Engineer: The target is a GAD-like domain-containing protein from Deinococcus: MSRLDEAIEMFREDFKPAKPFKSISEQGLNCLPEEWQAFFREVGIASRKDGFIWTVDPSDYTWLLELFDLDMTPVARNSFADFYMIDKTGTLYSFLPQYRQMDRASSNAILSIAALGTKSTTDDPETLKRHKIEMKAGHRTAYDTCYCLRPIIPLGGSEEESELYVGDVKAYLELIAQATS

The starting nanobody, numbered sequentially, is: QVQLVESGGGVVQPGRSLRLSCAASGSTSSIRVMGWYRQAPGKQRELVASIIVGSGITNYADSVKGRFTISRDNSKNTMYLQMNSLKPEDTAVYYCYAFVAGPVKPGVPSGEYYWGQGTQVTVSS

A model of the two together, with the target as the first chain:
Amino acid sequence: MSRLDEAIEMFREDFKPAKPFKSISEQGLNCLPEEWQAFFREVGIASRKDGFIWTVDPSDYTWLLELFDLDMTPVARNSFADFYMIDKTGTLYSFLPQYRQMDRASSNAILSIAALGTKSTTDDPETLKRHKIEMKAGHRTAYDTCYCLRPIIPLGGSEEESELYVGDVKAYLELIAQATS
Amino acid sequence: QVQLVESGGGVVQPGRSLRLSCAASGSTSSIRVMGWYRQAPGKQRELVASIIVGSGITNYADSVKGRFTISRDNSKNTMYLQMNSLKPEDTAVYYCYAFVAGPVKPGVPSGEYYWGQGTQVTVSS
């Protein structure tokens, strides 16, 4: 089993994948280095933990790159519209639009694929707790929706005090970008 | 880099109005959000209102909705807070703020907040 196959298997073992929502598009594959292409061919576009984490087709998110002037490729997001991005080498970064914060999460493509499958990379305890509260209240999100803060943090909101609602992820980040770009 | 100066505070009776102004100077073209916080004695600072400079989209605290209106005159780099139907609970020092966005890159500061020195509003009979 190759080192890449091992990393993909770690992703699958650490998440109990639901049936894939869809296959990645050819346009999305063309955005990715070879290791990440292999990952998406095996995993597809899918969610974990009732929509807490989604793998995303990069071709569905070209608008994100324009909104924030990014030169990275989105590969996943959480239900609060925080993103996992990769650079040209396939190295994983986290991007938090509400805070305009970008941080490196791993060191190369293979390690980044394995890291995306680990709780320490994806499961911030407070964020997962908020997700579970919304799920218990019957508020569900899908591939193109997220839990939105009202007011957004740039307008004086906070994760503790802002109201949450289910909204379109593109519209939500367009609002955030207007306040931060 | 950005300096903010509030004015328009004072002492008024309940039910009356005041209009606060916040004049911005310096590198004002890079301001993305402006707004108002207030702080009463012994209490934490709280958001009152905010506005996105480019779009004019606003946000208000529930305690002031329908009574206060935030606006901005882009030609004068001045933000206003029209405070109608004032209540004793509105008594506080009012601070304007501005947010200036930075680039989104690893290891680069994301942006910066600037604050005024505050103006006192007192609502009492």

Analyst: All structures and binding effects here are model predictions, not experimental findings.

Engineer: With Ala101→Leu and Val104→Phe in CDR3, does the binder still hold onto the target as well as before?

Analyst: No, it is predicted to hold on far less well. In the parent sequence, Ala101 rests on target Thr180, and Val104 nestles among target Leu70, Phe95, Arg100 and Met102. The candidate has no reliable placement. Crowding is plausible, but either replacement could be responsible.

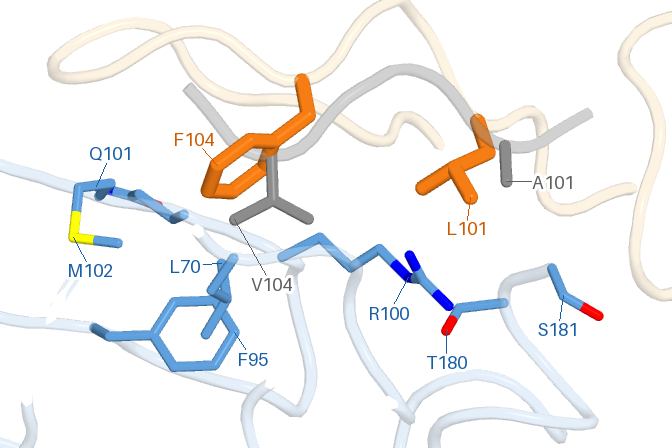
Ala101→Leu and Val104→Phe near target Leu70, Phe95, Arg100, Met102 and Thr180, with old side chains gray, new ones orange and target residues blue. In every panel, a dashed line is a polar contact in that particular model; some don't hold up in repeat predictions, and the text doesn't count them.

Engineer: Does the Tyr113→Met candidate hold on more tightly?

Analyst: Seemingly not; its predicted grip stays similar. Neither side chain makes a lasting target contact from this CDR3 position, and Tyr113 stays.

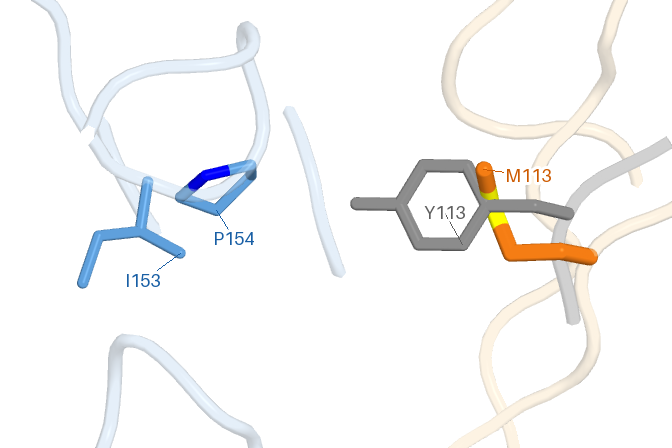
Tyr113→Met with target Ile153 and Pro154.

Engineer: Could Ile52→Tyr in CDR2 weaken the interaction?

Analyst: Yes, it is expected to weaken it greatly. Isoleucine lies against target Leu155, Gln178 and Ala179. With tyrosine no convincing complex forms, perhaps because the long, rigid ring cannot fit there.

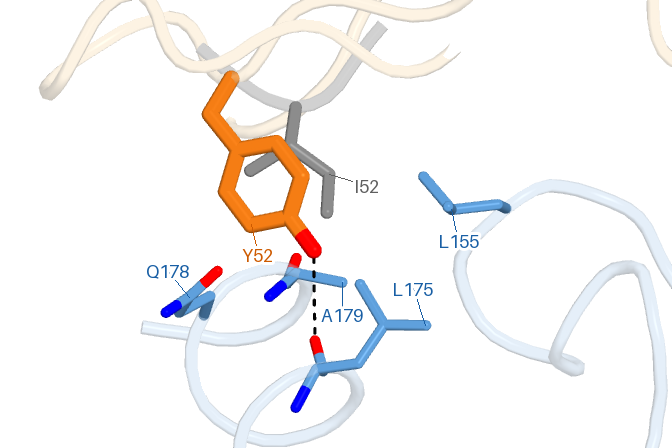
Ile52→Tyr with target Leu155, Leu175, Gln178 and Ala179.

Engineer: Compare the candidate carrying Gly54→Ser and Val108→Ala with the parent sequence: which binds more tightly?

Analyst: The candidate, by prediction, so both replacements carry forward. Ser54 in CDR2 grazes target Gln178, where glycine has no regular partner. Position 108 in CDR3 makes no lasting contact either way. These contacts hardly explain the gain, and neither replacement can take sole credit.

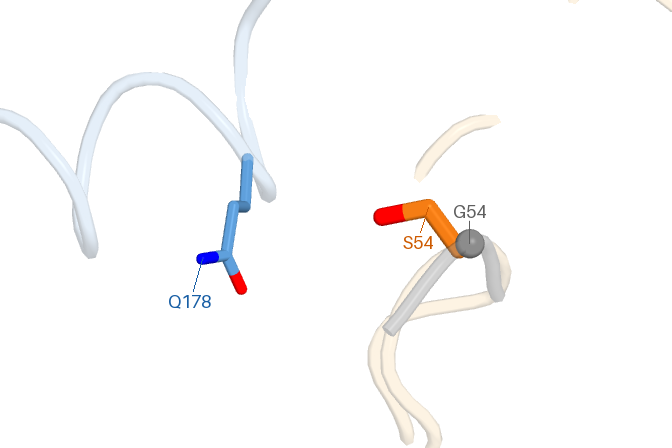
Gly54→Ser with target Gln178.

Engineer: Do Ser50→Val and Ser54→Pro in CDR2 give better affinity than the parent sequence has?

Analyst: No, far poorer predicted affinity. Ser50 touches target Leu155 and hydrogen-bonds to its backbone, while Ser54 brushes target Gln178. The candidate finds no dependable binding position. Valine lacks the hydroxyl and proline restricts the loop, so either could be the cause.

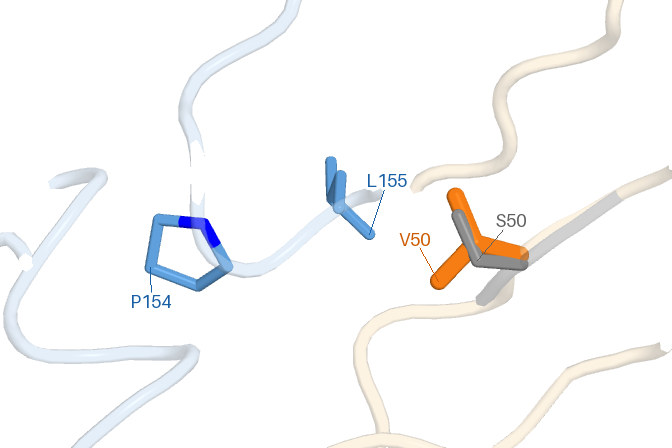
Ser50→Val, overlaid on the earlier design's pose, with target Pro154 and Leu155.

Engineer: Is a candidate with Ser50→Glu alone worse at binding?

Analyst: Yes, it is predicted to be much worse. Serine's bond to the target's Leu155 backbone gives way to an uncertain complex. Glutamate is longer, charged and normally unable to donate a side-chain hydrogen bond, which suggests a small hydroxyl suits this spot.

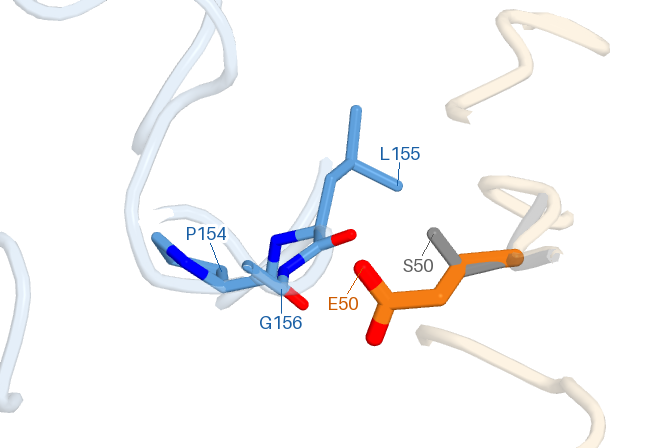
Ser50→Glu, overlaid on the earlier design's pose, with target Pro154, Leu155 and Gly156.

Engineer: With Tyr97→Phe at the base of CDR3, does the binder hold on as well as before?

Analyst: Yes, and even better in the model, so Phe97 joins the parent sequence. Tyrosine only skims target Pro154, whereas phenylalanine sits against target Gly156. Binder Val33 moves from target Ala179 to Pro154 and Leu155, and binder Arg32 from target Ser181 to Thr180. Removing the hydroxyl may let the target loop settle closer.

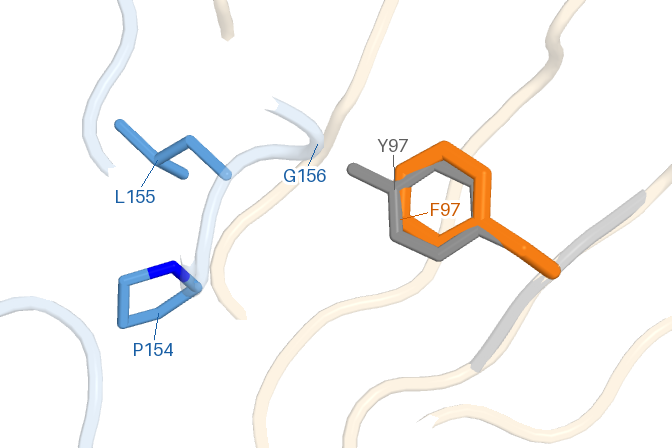
Tyr97→Phe, with the old binder overlaid on the new pose, near target Pro154, Leu155 and Gly156.

Engineer: Does Arg32→Asn in CDR1 make it hold on more tightly?

Analyst: Seemingly not; its computed grip loosens sharply. Asparagine keeps the contact with target Thr180 and adds a hydrogen bond to the Ser181 backbone. However, binder Tyr113 loses contacts with target Ile153 and Gly156, and binder Ser110 leaves target Gln101. Those losses may outweigh the local gain.

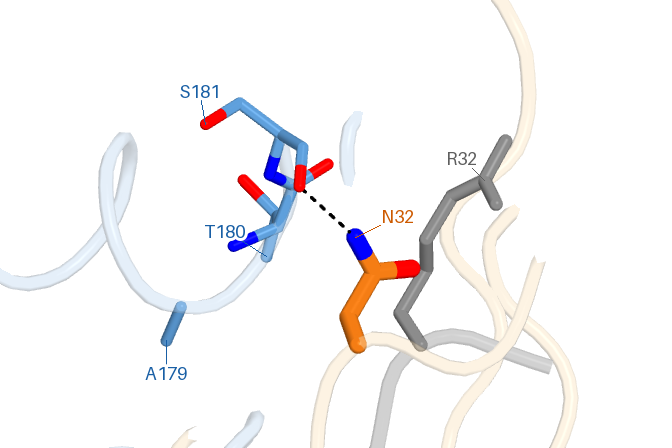
Arg32→Asn with target Ala179, Thr180 and Ser181.

Engineer: Could Val104→Ile weaken the interaction?

Analyst: Yes, the model suggests it does. Isoleucine keeps valine's contacts with target Leu70, Phe95, Arg100 and Met102 and also reaches Phe68. The contacts alone don't explain the loss, though this largely hydrophobic pocket may fit valine with little room to spare.

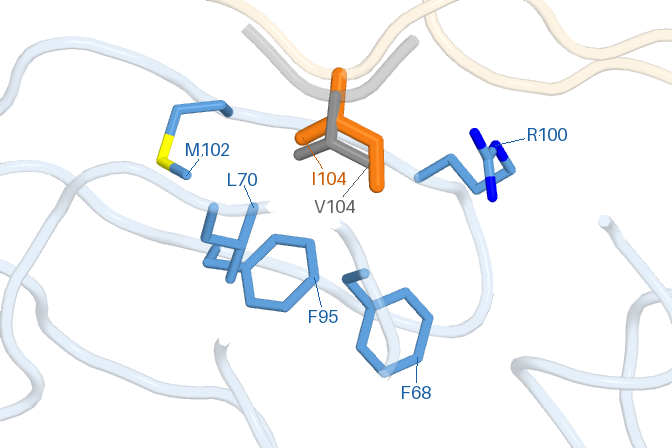
Val104→Ile with target Phe68, Leu70, Phe95, Arg100 and Met102.

Engineer: Which binds more tightly, the Pro106→Ile candidate or the parent sequence?

Analyst: Neither; they look equivalent in the predictions, and proline stays. This CDR3 proline meets target Met72, Tyr93 and Met102, while isoleucine keeps only Met102. Rearrangements may compensate: the backbone bond to target Arg100 passes from binder Gly102 to Lys105, and binder Arg32 reaches target Ser181.

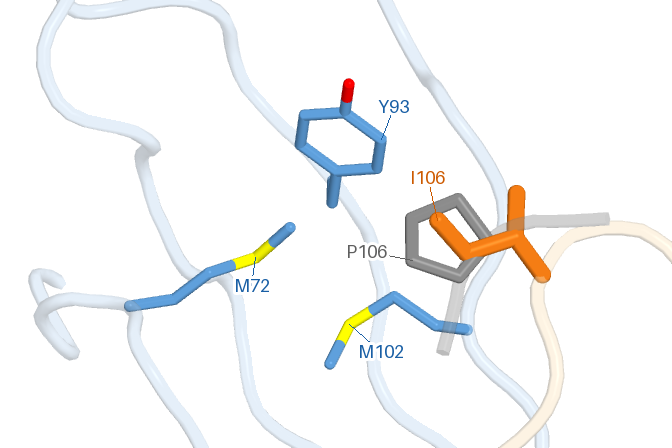
Pro106→Ile with target Met72, Tyr93 and Met102.

Engineer: Does Val33→Phe in CDR1 give better affinity?

Analyst: No, much poorer computed affinity. Valine fits against target Pro154 and Leu155, and with phenylalanine the binder cannot be placed reliably. The ring is probably too large for the space beside that loop.

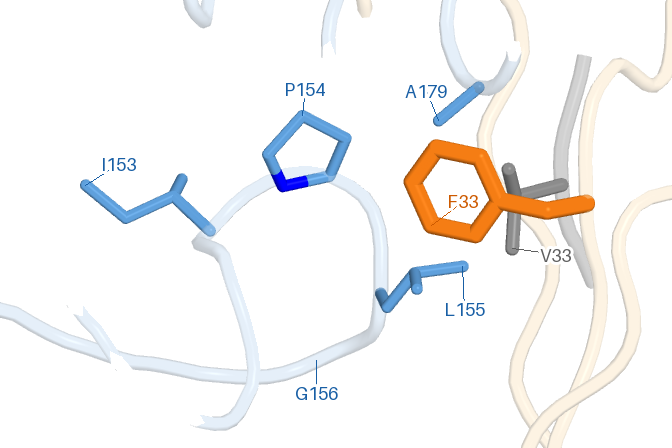
Val33→Phe with target Pro154, Leu155 and Ala179.

Engineer: Is the candidate with Phe97→Tyr and Ser110→Asp in CDR3 worse at binding?

Analyst: Yes, far worse by prediction. Tyr97 keeps the contact with target Gly156 and adds a bond to the Leu155 backbone. Asp110 touches target Gln101 as serine does, but puts a negative charge near target Asp103. Repulsion may contribute, though the candidate also undoes a favorable replacement.

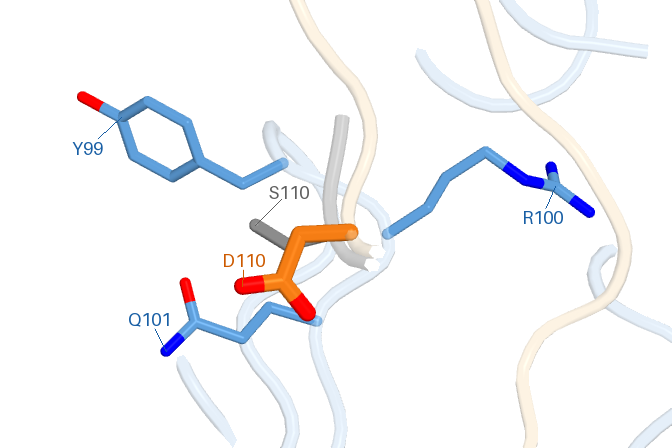
Ser110→Asp with target Tyr99, Arg100 and Gln101.

Engineer: With Val33→Trp and Ser54→Tyr, does it still hold on as well?

Analyst: No, its modelled hold is far weaker. Val33 lies on target Pro154 and Leu155, and Ser54 lightly touches target Gln178 and Ser181. With both aromatics, no trustworthy arrangement emerges. That fits crowding at position 33, although Tyr54 may share the blame.

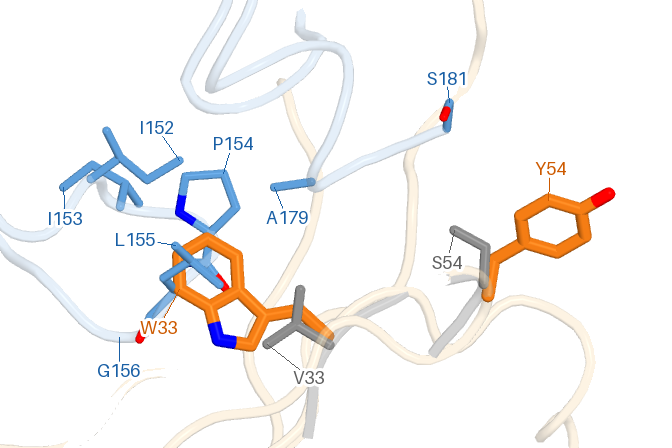
Val33→Trp and Ser54→Tyr, overlaid on the earlier design's pose, with target Pro154, Leu155, Ala179 and Ser181.

Engineer: Do Lys105→Val and Gly107→Leu in CDR3 tighten the hold?

Analyst: Seemingly not; the predicted grip loosens greatly. Both original residues merely graze target Met102, yet the candidate has no clear docking position. Lost contacts explain little, so the pair may instead distort the loop that presents binder Val104 and Pro106.

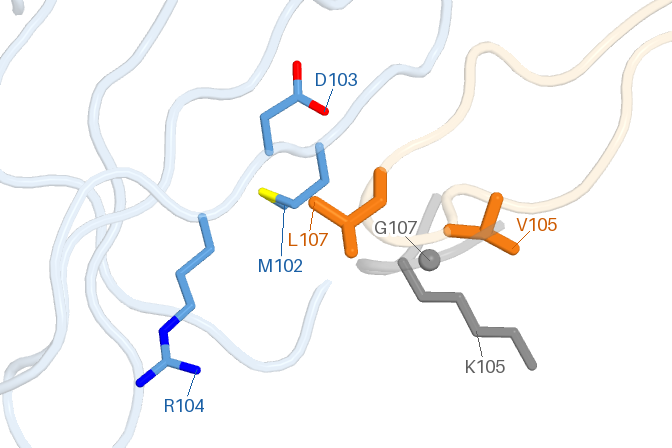
Lys105→Val and Gly107→Leu with target Met102, Asp103 and Arg104.

Engineer: Could Lys105→Ser alone weaken the interaction?

Analyst: Yes, it is expected to. Lysine and serine both make only glancing contact with target Met102, so the contacts leave this loss unexplained.

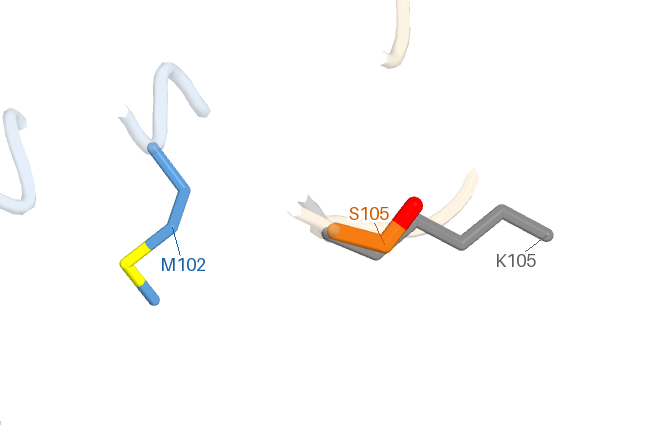
Lys105→Ser with target Met102.

Engineer: Compare the Tyr113→Lys candidate with the parent sequence: which binds more tightly?

Analyst: The candidate is predicted to, and it becomes the parent sequence. By now Tyr113 touches target Ile153 and Gly156 and bonds to their backbones. Lysine still lies against both but bonds to the Gly157 backbone instead. Binder Tyr37 gains bonds to the target's Leu155 and Gly157 backbones, while binder Ser50 loses its Leu155 bond and binder Leu47 leaves target Pro151 and Gly156. The flexible, amine-tipped chain may help this loop reseat.

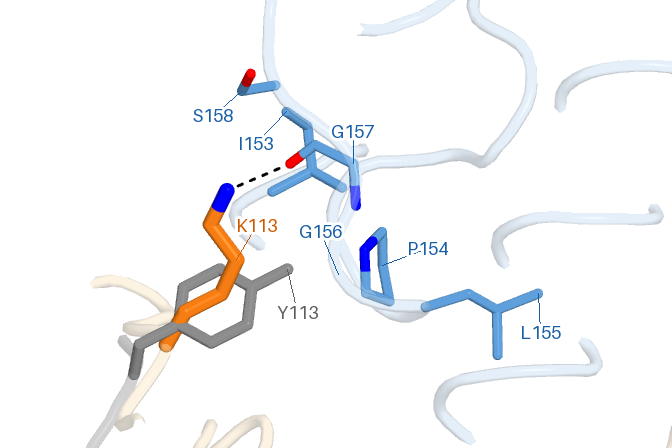
Tyr113→Lys with the target loop from Ile153 to Ser158.

Engineer: Does Gly102→Lys in CDR3 give better affinity?

Analyst: No, poorer predicted affinity. The backbone bond to target Arg100 survives. Binder Pro106 loses target Met72, but binder Val33 gains target Ala179 and binder Gly107 bonds to the target's Met102 backbone. That trade offers no clear explanation; the loop may rely on glycine's flexibility.

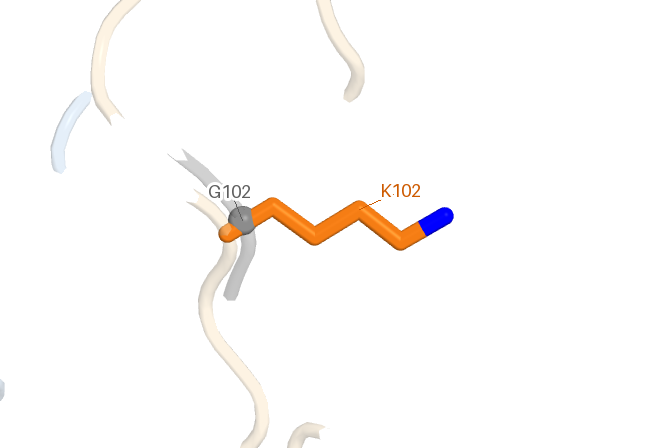
Gly102→Lys, with no target residue near enough to draw.

Engineer: Is the candidate with Ser54→Thr and Pro106→Leu worse at binding?

Analyst: Yes, it is modelled as worse. Ser54 now bonds to the target's Ser181 backbone, whereas threonine only brushes target Gln178. Leu106 keeps target Tyr93 and Met102 but loses Met72. The binder shifts, breaking its Tyr37 bonds to target Leu155 and Gly157 and its Arg45 salt bridge with target Glu161. Either replacement could drive that movement.

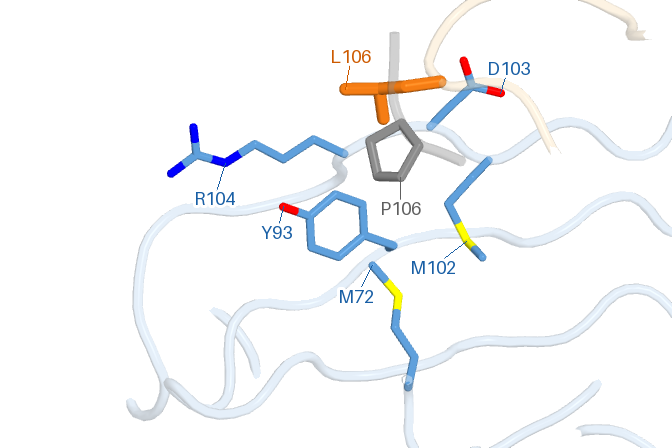
Pro106→Leu with target Met72, Tyr93 and Met102.

Engineer: Which design is best overall?

Analyst: The one carrying Gly54→Ser, Tyr97→Phe, Val108→Ala and Tyr113→Lys, which has a confidently modelled interface and is predicted to bind far better than the start: QVQLVESGGGVVQPGRSLRLSCAASGSTSSIRVMGWYRQAPGKQRELVASIIVSSGITNYADSVKGRFTISRDNSKNTMYLQMNSLKPEDTAVYYCFAFVAGPVKPGAPSGEKYWGQGTQVTVSS

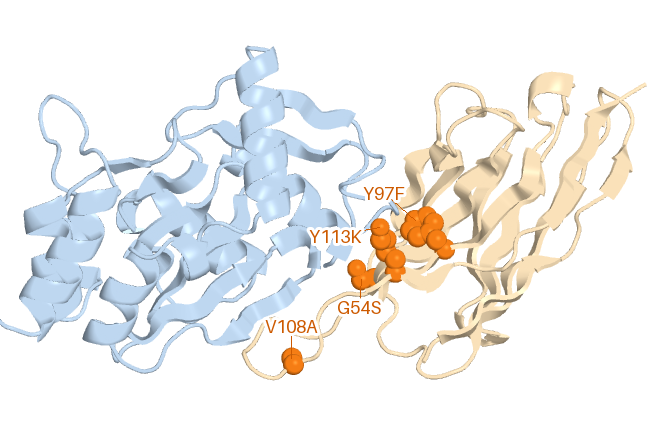
The final complex, with the target pale blue, the binder pale orange and side chains that differ from the start as orange spheres.

Engineer: What does this target want from a binder?

Analyst: The predictions favor a close fit around the target's Ile153 to Gly157 loop: a compact Val33, a ring without a hydroxyl at Phe97, and Tyr37 and Lys113 to hydrogen-bond with the target backbone. Nearby, binder Arg45 pairs with target Glu161, though neither it nor Tyr37 is varied here.

In CDR3, they favor valine at 104 for the pocket of target Leu70, Phe95, Arg100 and Met102, supported by binder Gly102, Lys105 and Pro106, with isoleucine tolerated at 106. Along the target's Ala179 to Ser181 end, they favor binder Arg32, Ile52 and probably Ser54.

They argue against aromatic bulk at binder positions 33 and 52, glutamate at 50 and enlarging 104. Negative charge at 110 and bulk at 107 are also suspect, but appear only alongside other replacements. An added contact or hydrogen bond does not by itself mean better predicted binding.